The target was Protein EGO2 from Saccharomyces cerevisiae.

Target sequence: MEAEKQSDIKGTIAFDTHGNVIESTGVGSQRIEDIGDLSKVTLDAEGFAQVQGDSLLVHLYKRNDITLAVYTSAQ

Starting nanobody, numbered sequentially along the chain: QVQLVESGGGMVQPGGSLRLSCAASGFTSDISLMSWVRRAPGKGPEWVSTITDTGDLTYYADSVKGRFTISRDNAKNTLYLQMNSLKPEDTALYYCARKDYDSDDGSASEHWGQGTQVTVSS

Co-folded model of the target and the binder:
Amino acid sequence: MEAEKQSDIKGTIAFDTHGNVIESTGVGSQRIEDIGDLSKVTLDAEGFAQVQGDSLLVHLYKRNDITLAVYTSAQ
Amino acid sequence: QVQLVESGGGMVQPGGSLRLSCAASGFTSDISLMSWVRRAPGKGPEWVSTITDTGDLTYYADSVKGRFTISRDNAKNTLYLQMNSLKPEDTALYYCARKDYDSDDGSASEHWGQGTQVTVSS
């Protein structure tokens, strides 16, 4: 897994309140189906949450009507 | 009109430190990510670090982790990169980059500064 030693970020998805994709990068482009589950996650008072997947940790960050999912290594 | 202007580059000896700044103006997006990207002589662009618009989440390339710290001051609309324990391989033109997301039209846009040169040599 040589890619993991090069970056914290493995991919991203930016989506709106209707689940429409604004942009995706890296592994995020292969995980668009995650939006359904990610949109149901309860965020803290600052608009953040973490979601542990099989091999990836997802940082969720919402401001205004945009949610940004940042896919990182599971650690 | 949006603008990103980097500053703070220069020449330092190995083991030295520098703090880069990137002044941002004219941006009005719902959410943004700001990054530092560097281009060493004869090489393609290398991502260095990214920070969310609130500053709460930060991300680093393995090559700089533990030595560089990204931060921002939202009152001044300024992005920073504190570079410590500099090595000759950190020599590069350092660019400030910003990705904006807008819910009104579902768009993403990307903006770059002109870069600031960092040279690490004895």

All structures and binding effects here are model predictions, and experiments might show something different.

The first mutant gave the binder asparagine in place of Tyr59, tryptophan in place of Gly106 and arginine in place of Ala108. Predicted binding was weaker, so the starting design remained the incumbent. In CDR2, Tyr59 had rested against the target's Asp8, Ile9, His59, Val70 and Thr72 and hydrogen-bonded to that histidine. Asparagine probably could not cover this patch, although the mutant's pose was too uncertain to tell.

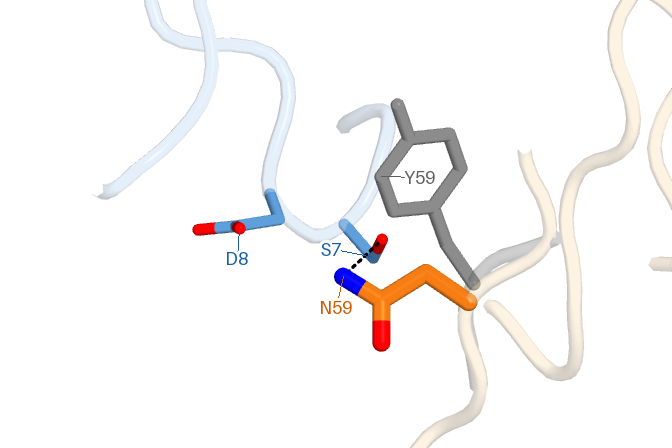
Asparagine (orange) in place of Tyr59 (gray) near the target's Ser7 and Asp8 (blue), with the old binder laid onto the new pose. These views use one predicted model apiece and draw its polar contacts as dashes; only those that persist from model to model count as bonds in the text.

With asparagine in place of Asp30, methionine in place of Thr52 and tryptophan in place of Ser103, the nanobody was predicted to bind more weakly. Asp30 and Ser103 had both touched the target's Ile66, and Thr52 the target's Tyr61. The larger side chains may have crowded these sites, but no reliable pose emerged.

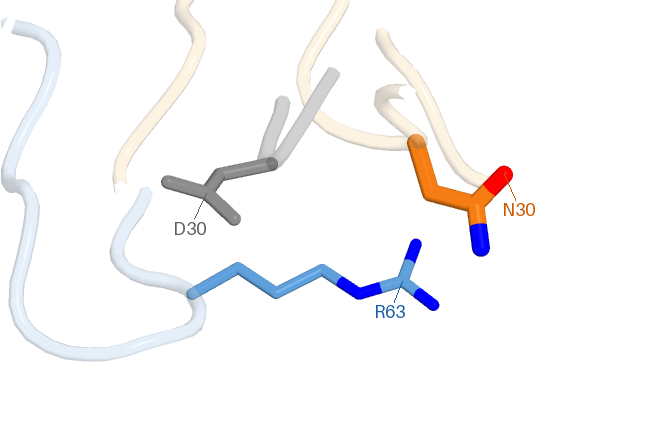
Asparagine in place of Asp30 near the target's Arg63, with the old binder overlaid on the new pose.

Serine in place of Asp30, methionine in place of Ile31 and glutamate in place of Met34 made a poorer predicted binder. Ile31 had lain against the target's Tyr61, Arg63 and Ile66, whereas Met34 had no lasting contact. The latter position usually points into a nanobody's core, where a charge could disturb the fold. The new contacts could not be established.

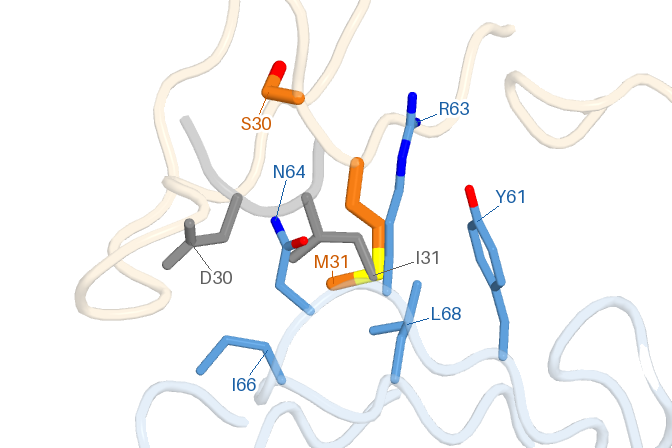
Methionine in place of Ile31 and serine in place of Asp30, with the target's Tyr61, Arg63, Asn64 and Ile66.

Next came isoleucine in place of Asp30, leucine in place of Thr50, tyrosine in place of Gly106 and methionine in place of Ser107. This mutant was expected to be a weaker binder. Thr50 had met the target's Ile9, while Gly106 and Ser107 had only grazed the target's Ile22. Without a trustworthy pose, it was unclear whether the added bulk was responsible.

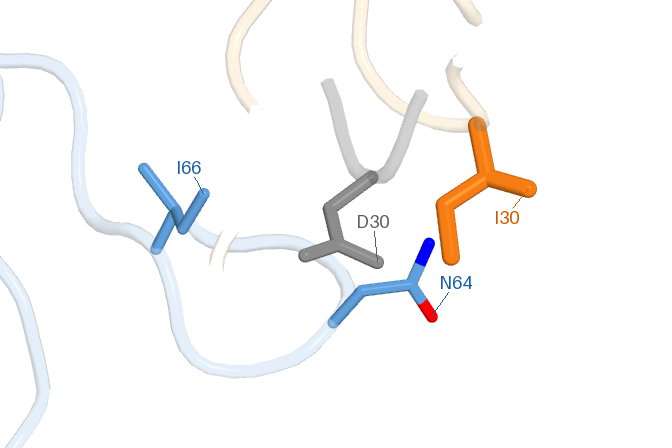
Isoleucine in place of Asp30, with the target's Asn64 and Ile66.

Another mutant carried serine in place of Asp30, isoleucine in place of Thr54, glutamate in place of Lys99 and threonine in place of Ser103. Its predicted binding was weaker. In CDR3, Lys99 had formed a salt bridge with the target's Glu23. Reversing the charge plausibly turned attraction into repulsion, though the pose was uncertain and the other swaps may have contributed.

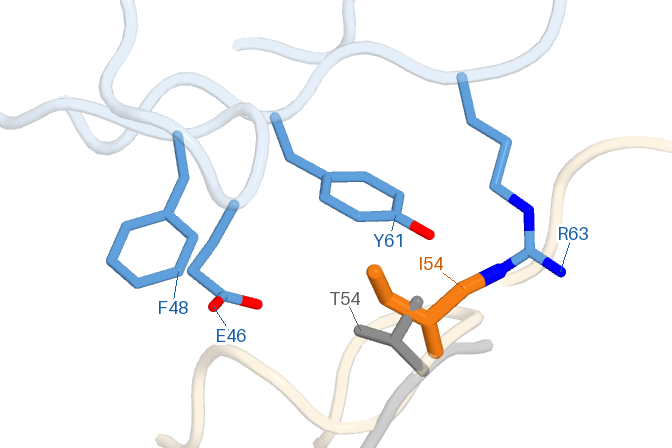
Isoleucine in place of Thr54, with the target's Glu46, Phe48, Tyr61 and Arg63.

CDR3 then received valine in place of Tyr101, tyrosine in place of Asp102, asparagine in place of Ser103 and valine in place of Gly106. The result was a poorer predicted binder than the starting design, which stayed the incumbent. Tyr101 had spanned the target's Ala14, Ile22, Glu23 and Ile66, hydrogen-bonding to Glu23. Valine was perhaps too short to replace the ring, but the mutant could not be placed reliably.

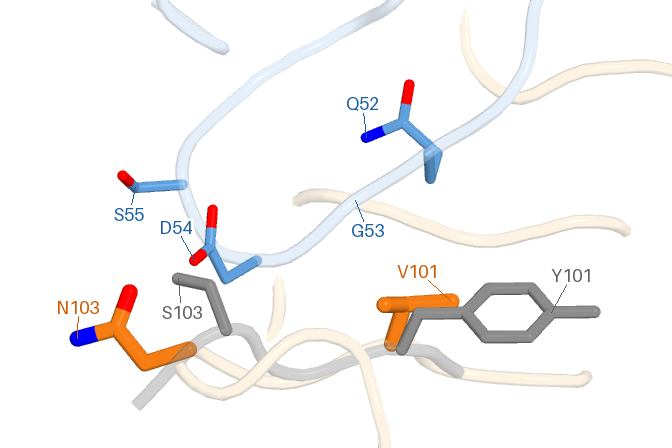
Valine in place of Tyr101 and asparagine in place of Ser103 near the target's Gln52 to Ser55, with the old binder overlaid on the new pose.

With methionine in place of Ile31, methionine in place of Leu57 and leucine in place of Gly106, the nanobody was predicted to bind more tightly. Met31 kept the target's Tyr61, Arg63 and Ile66 and also reached its Lys62 and Leu68. Met57 held the target's Phe48 and added its His59, while Leu106 settled against the target's Asp16, Asn20 and Ile22. Flexible, unbranched methionine may have followed the surface better than the branched residues had. Although the binder's Thr50, Asp53 and Thr54 lost some packing, this mutant became the incumbent.

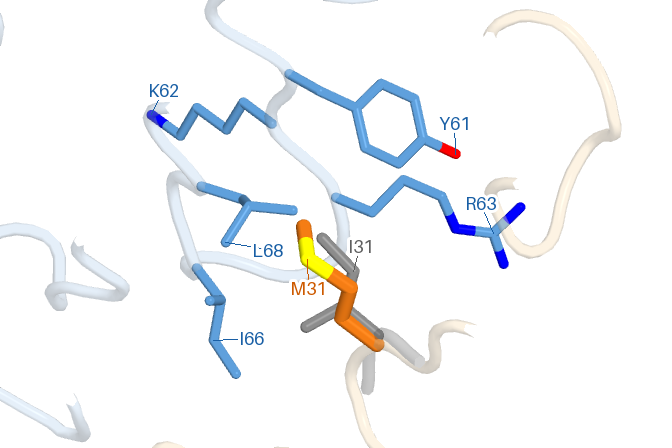
Methionine in place of Ile31, with the target's Tyr61, Lys62, Arg63, Ile66 and Leu68.

On that background, methionine in place of Asp30, tyrosine in place of Thr50 and phenylalanine in place of Tyr101 made predicted binding far weaker. Thr50 had only brushed the target's Ile9, yet there may have been no room for a ring. Phenylalanine also lacked the hydroxyl for Tyr101's hydrogen bond to the target's Glu23. No dependable pose distinguished these possibilities.

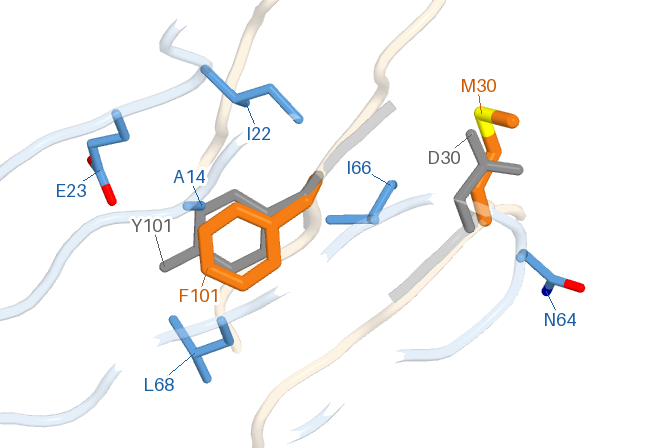
Phenylalanine in place of Tyr101 and methionine in place of Asp30, with the target's Ala14, Glu23, Asn64 and Ile66.

The next mutant combined glycine in place of Leu33, valine in place of both Tyr59 and Tyr101, and tryptophan in place of Leu106. It was expected to be a much weaker binder. Leu33 had covered the target's Leu68, and the tyrosines had lain on patches around the target's Ile9 and Ala14. Shrinking them all likely removed much of the hydrophobic packing, though the new arrangement was unresolved.

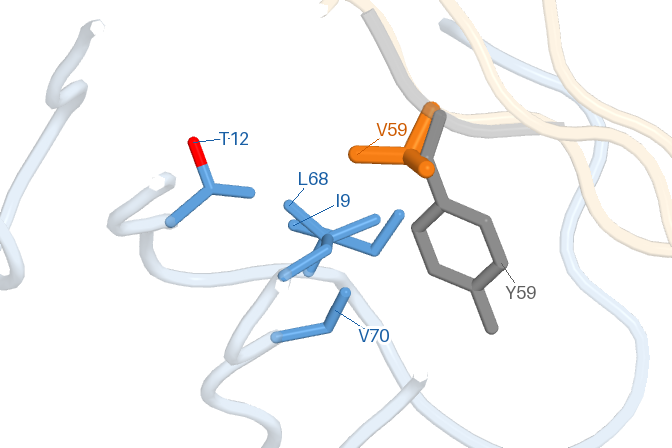
Valine in place of Tyr59 near the target's Ile9, Thr12, Leu68 and Val70, with the old binder overlaid on the new pose.

Valine in place of both Asp30 and Thr50, with leucine in place of Thr52, gave a poorer predicted binder. Val30 kept a backbone hydrogen bond to the target's Asn64, Val50 met its Ile9, and Leu52 stayed on its Tyr61. However, the binder's Trp47 lost hold of that isoleucine, and Met31 left the target's Lys62 and Arg63. These losses may have outweighed gains that included a salt bridge from the binder's Lys43 to the target's Glu4.

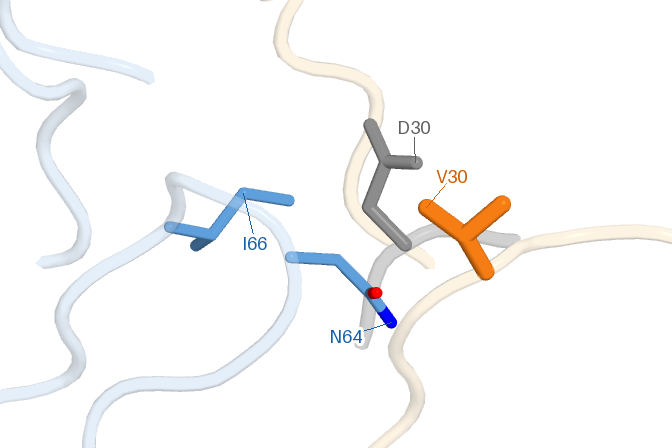
Valine in place of Asp30, with the target's Asn64 and Ile66.

Aspartate in place of Ser29, isoleucine in place of Asp56 and alanine in place of Ser103 followed. Predicted binding was slightly stronger, and all three swaps were carried forward. Asp56 had sat near the target's Glu46, whereas Ile56 lay against the target's Glu46, Phe48 and Tyr61, presumably relieving repulsion between acids. Asp29 gained a backbone hydrogen bond to the target's Asn64, and Ala103 stayed on its Ile66. Among the losses was Tyr101's hydrogen bond to the target's Glu23.

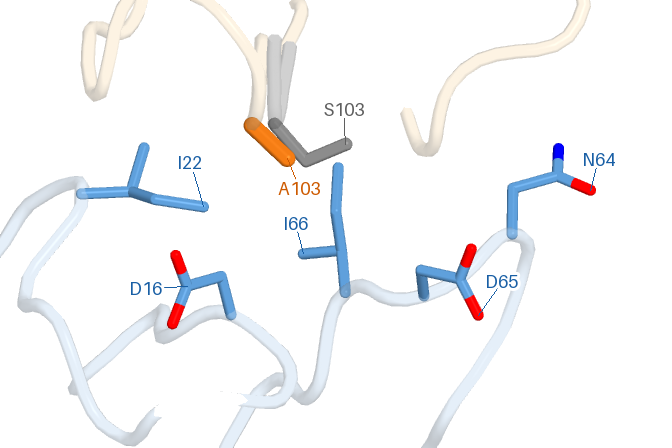
Alanine in place of Ser103, with the target's Asp16, Ile22, Asn64, Asp65 and Ile66.

Serine in place of Thr58, phenylalanine in place of Tyr101 and valine in place of Ser107 left predicted binding about the same, and the incumbent stood. Phe101 lost the target's Glu23 but kept its Ala14, Ile22 and Ile66, suggesting that the ring mattered more than the hydroxyl. Binder positions 58 and 107 still made little or no contact.

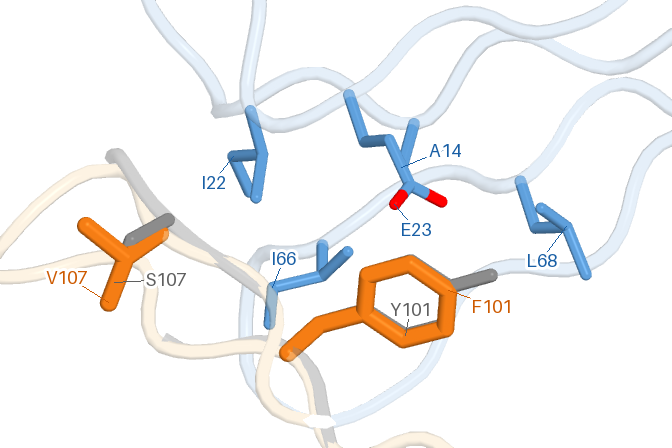
Phenylalanine in place of Tyr101 and valine in place of Ser107, with the target's Ala14, Ile22, Glu23 and Ile66.

With isoleucine in place of Met31, leucine in place of Met57 and glycine in place of Leu106, the nanobody was predicted to bind far more weakly. Restoring these starting residues removed side chains that had reached the target's Lys62, Leu68, His59, Asp16 and Asn20, and no convincing pose remained. This supported the value of the three as a group without showing which mattered most.

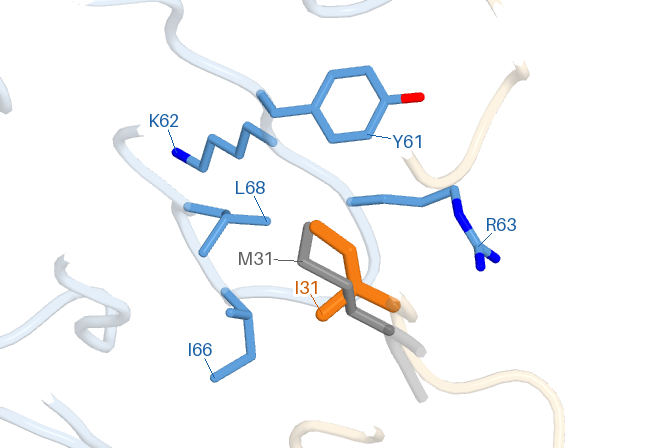
Isoleucine in place of Met31, with the target's Tyr61, Lys62, Arg63, Ile66 and Leu68.

A further mutant had leucine in place of Asp30, asparagine in place of Thr54, phenylalanine in place of Tyr101 and valine in place of Ser107. It was a better predicted binder and became the incumbent. Leu30 preserved a backbone hydrogen bond to the target's Arg63, which gained a salt bridge with the binder's Asp29. Thr54 had hydrogen-bonded to the target's Tyr61, whereas Asn54 nestled against both that ring and the target's Phe48. Phe101 and Val107 had earlier made little difference alongside Ser58, so Leu30 or Asn54 seemed the likelier cause, though neither was isolated.

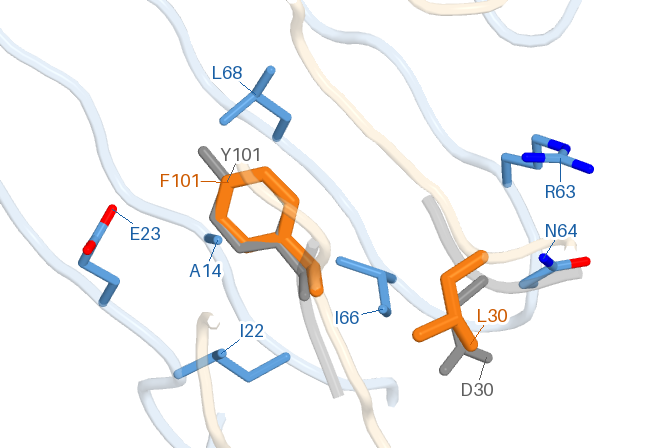
Phenylalanine in place of Tyr101 and leucine in place of Asp30, with the target's Ala14, Arg63, Asn64 and Ile66.

Serine in place of Thr58, glutamate in place of Asp100 and serine in place of Asp104 made predicted binding slightly weaker. None of the old residues had steadily touched the target, and of the new ones only Ser58 grazed it, at the target's Asp8. The contacts did not explain the small decline.

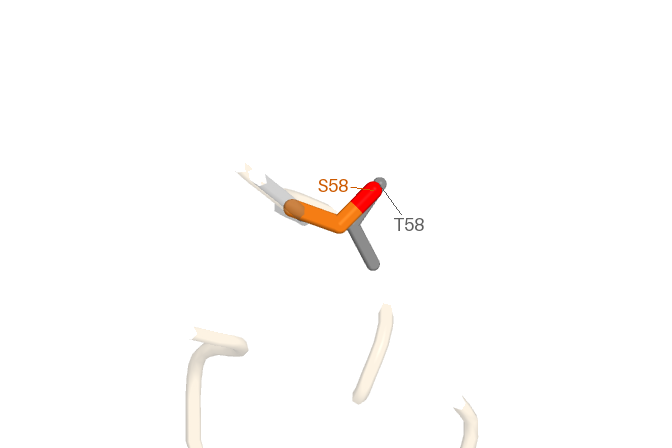
Serine in place of Thr58, with no target residue close enough to draw.

With serine in place of both Thr58 and Asp102, and arginine in place of Asp105, predicted binding was essentially unchanged, so the incumbent stayed. Ser102 skimmed the target's Ile22 and Ile66 as aspartate had, and Arg105 found no steady partner. Charge at this edge of CDR3 appeared to matter little.

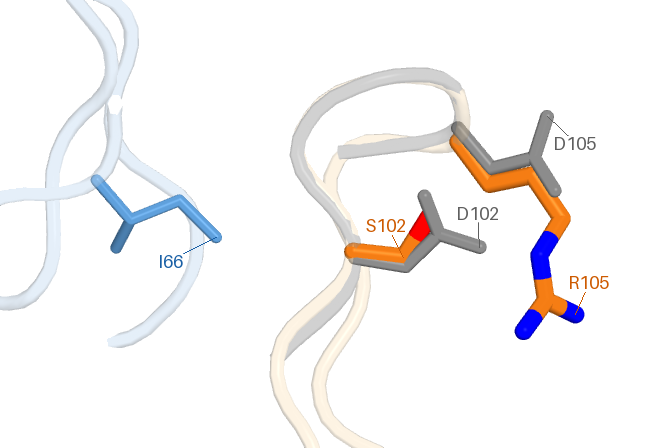
Serine in place of Asp102 and arginine in place of Asp105, with the target's Ile66.

The best design overall had acquired Asp29, Leu30, Met31, Asn54, Ile56, Met57, Phe101, Ala103, Leu106 and Val107. It was expected to be a far stronger binder than the starting nanobody, with moderate confidence in its modelled interface.

Final sequence: QVQLVESGGGMVQPGGSLRLSCAASGFTDLMSLMSWVRRAPGKGPEWVSTITDNGIMTYYADSVKGRFTISRDNAKNTLYLQMNSLKPEDTALYYCARKDFDADDLVASEHWGQGTQVTVSS

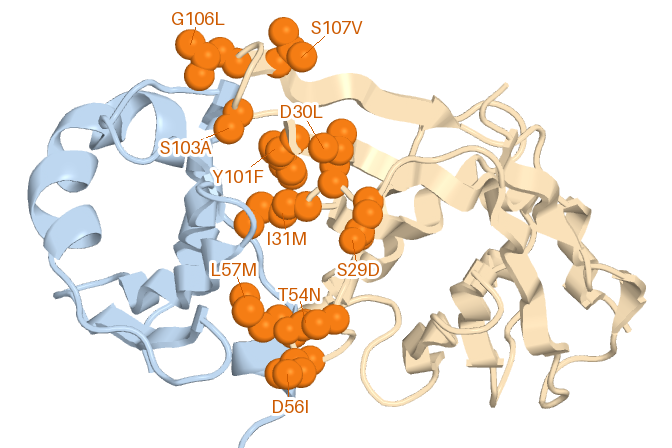
The whole final complex, with the target pale blue, the binder pale orange and the side chains that differ from the start as orange spheres.

Against this target, the predictions favored long nonpolar side chains in all three binder loops: methionine at 31 against the target's Tyr61, Ile66 and Leu68, methionine at 57 against its Phe48 and His59, and leucine at 106 beside its Asp16 and Asn20. The favored designs also kept Leu33 on the target's Leu68, Tyr59 on the patch around the target's Ile9 and Val70, and an aromatic ring at 101 over the target's Ala14 and Ile66.

Around this packing, the predictions favored complementary charges, with the binder's Asp29 and Asp53 facing the target's Arg63, Lys99 facing the target's Glu23 and Lys65 facing the target's Asp8. They leaned toward a nonpolar residue at binder position 56, where an acid had sat near the target's Glu46. They disfavored mutants that shrank the rings at 59 or 101, put glutamate at 34 or 99, or replaced Thr50 with a more hydrophobic or bulkier residue. Because every mutant combined several swaps, each preference at a single position remained an inference.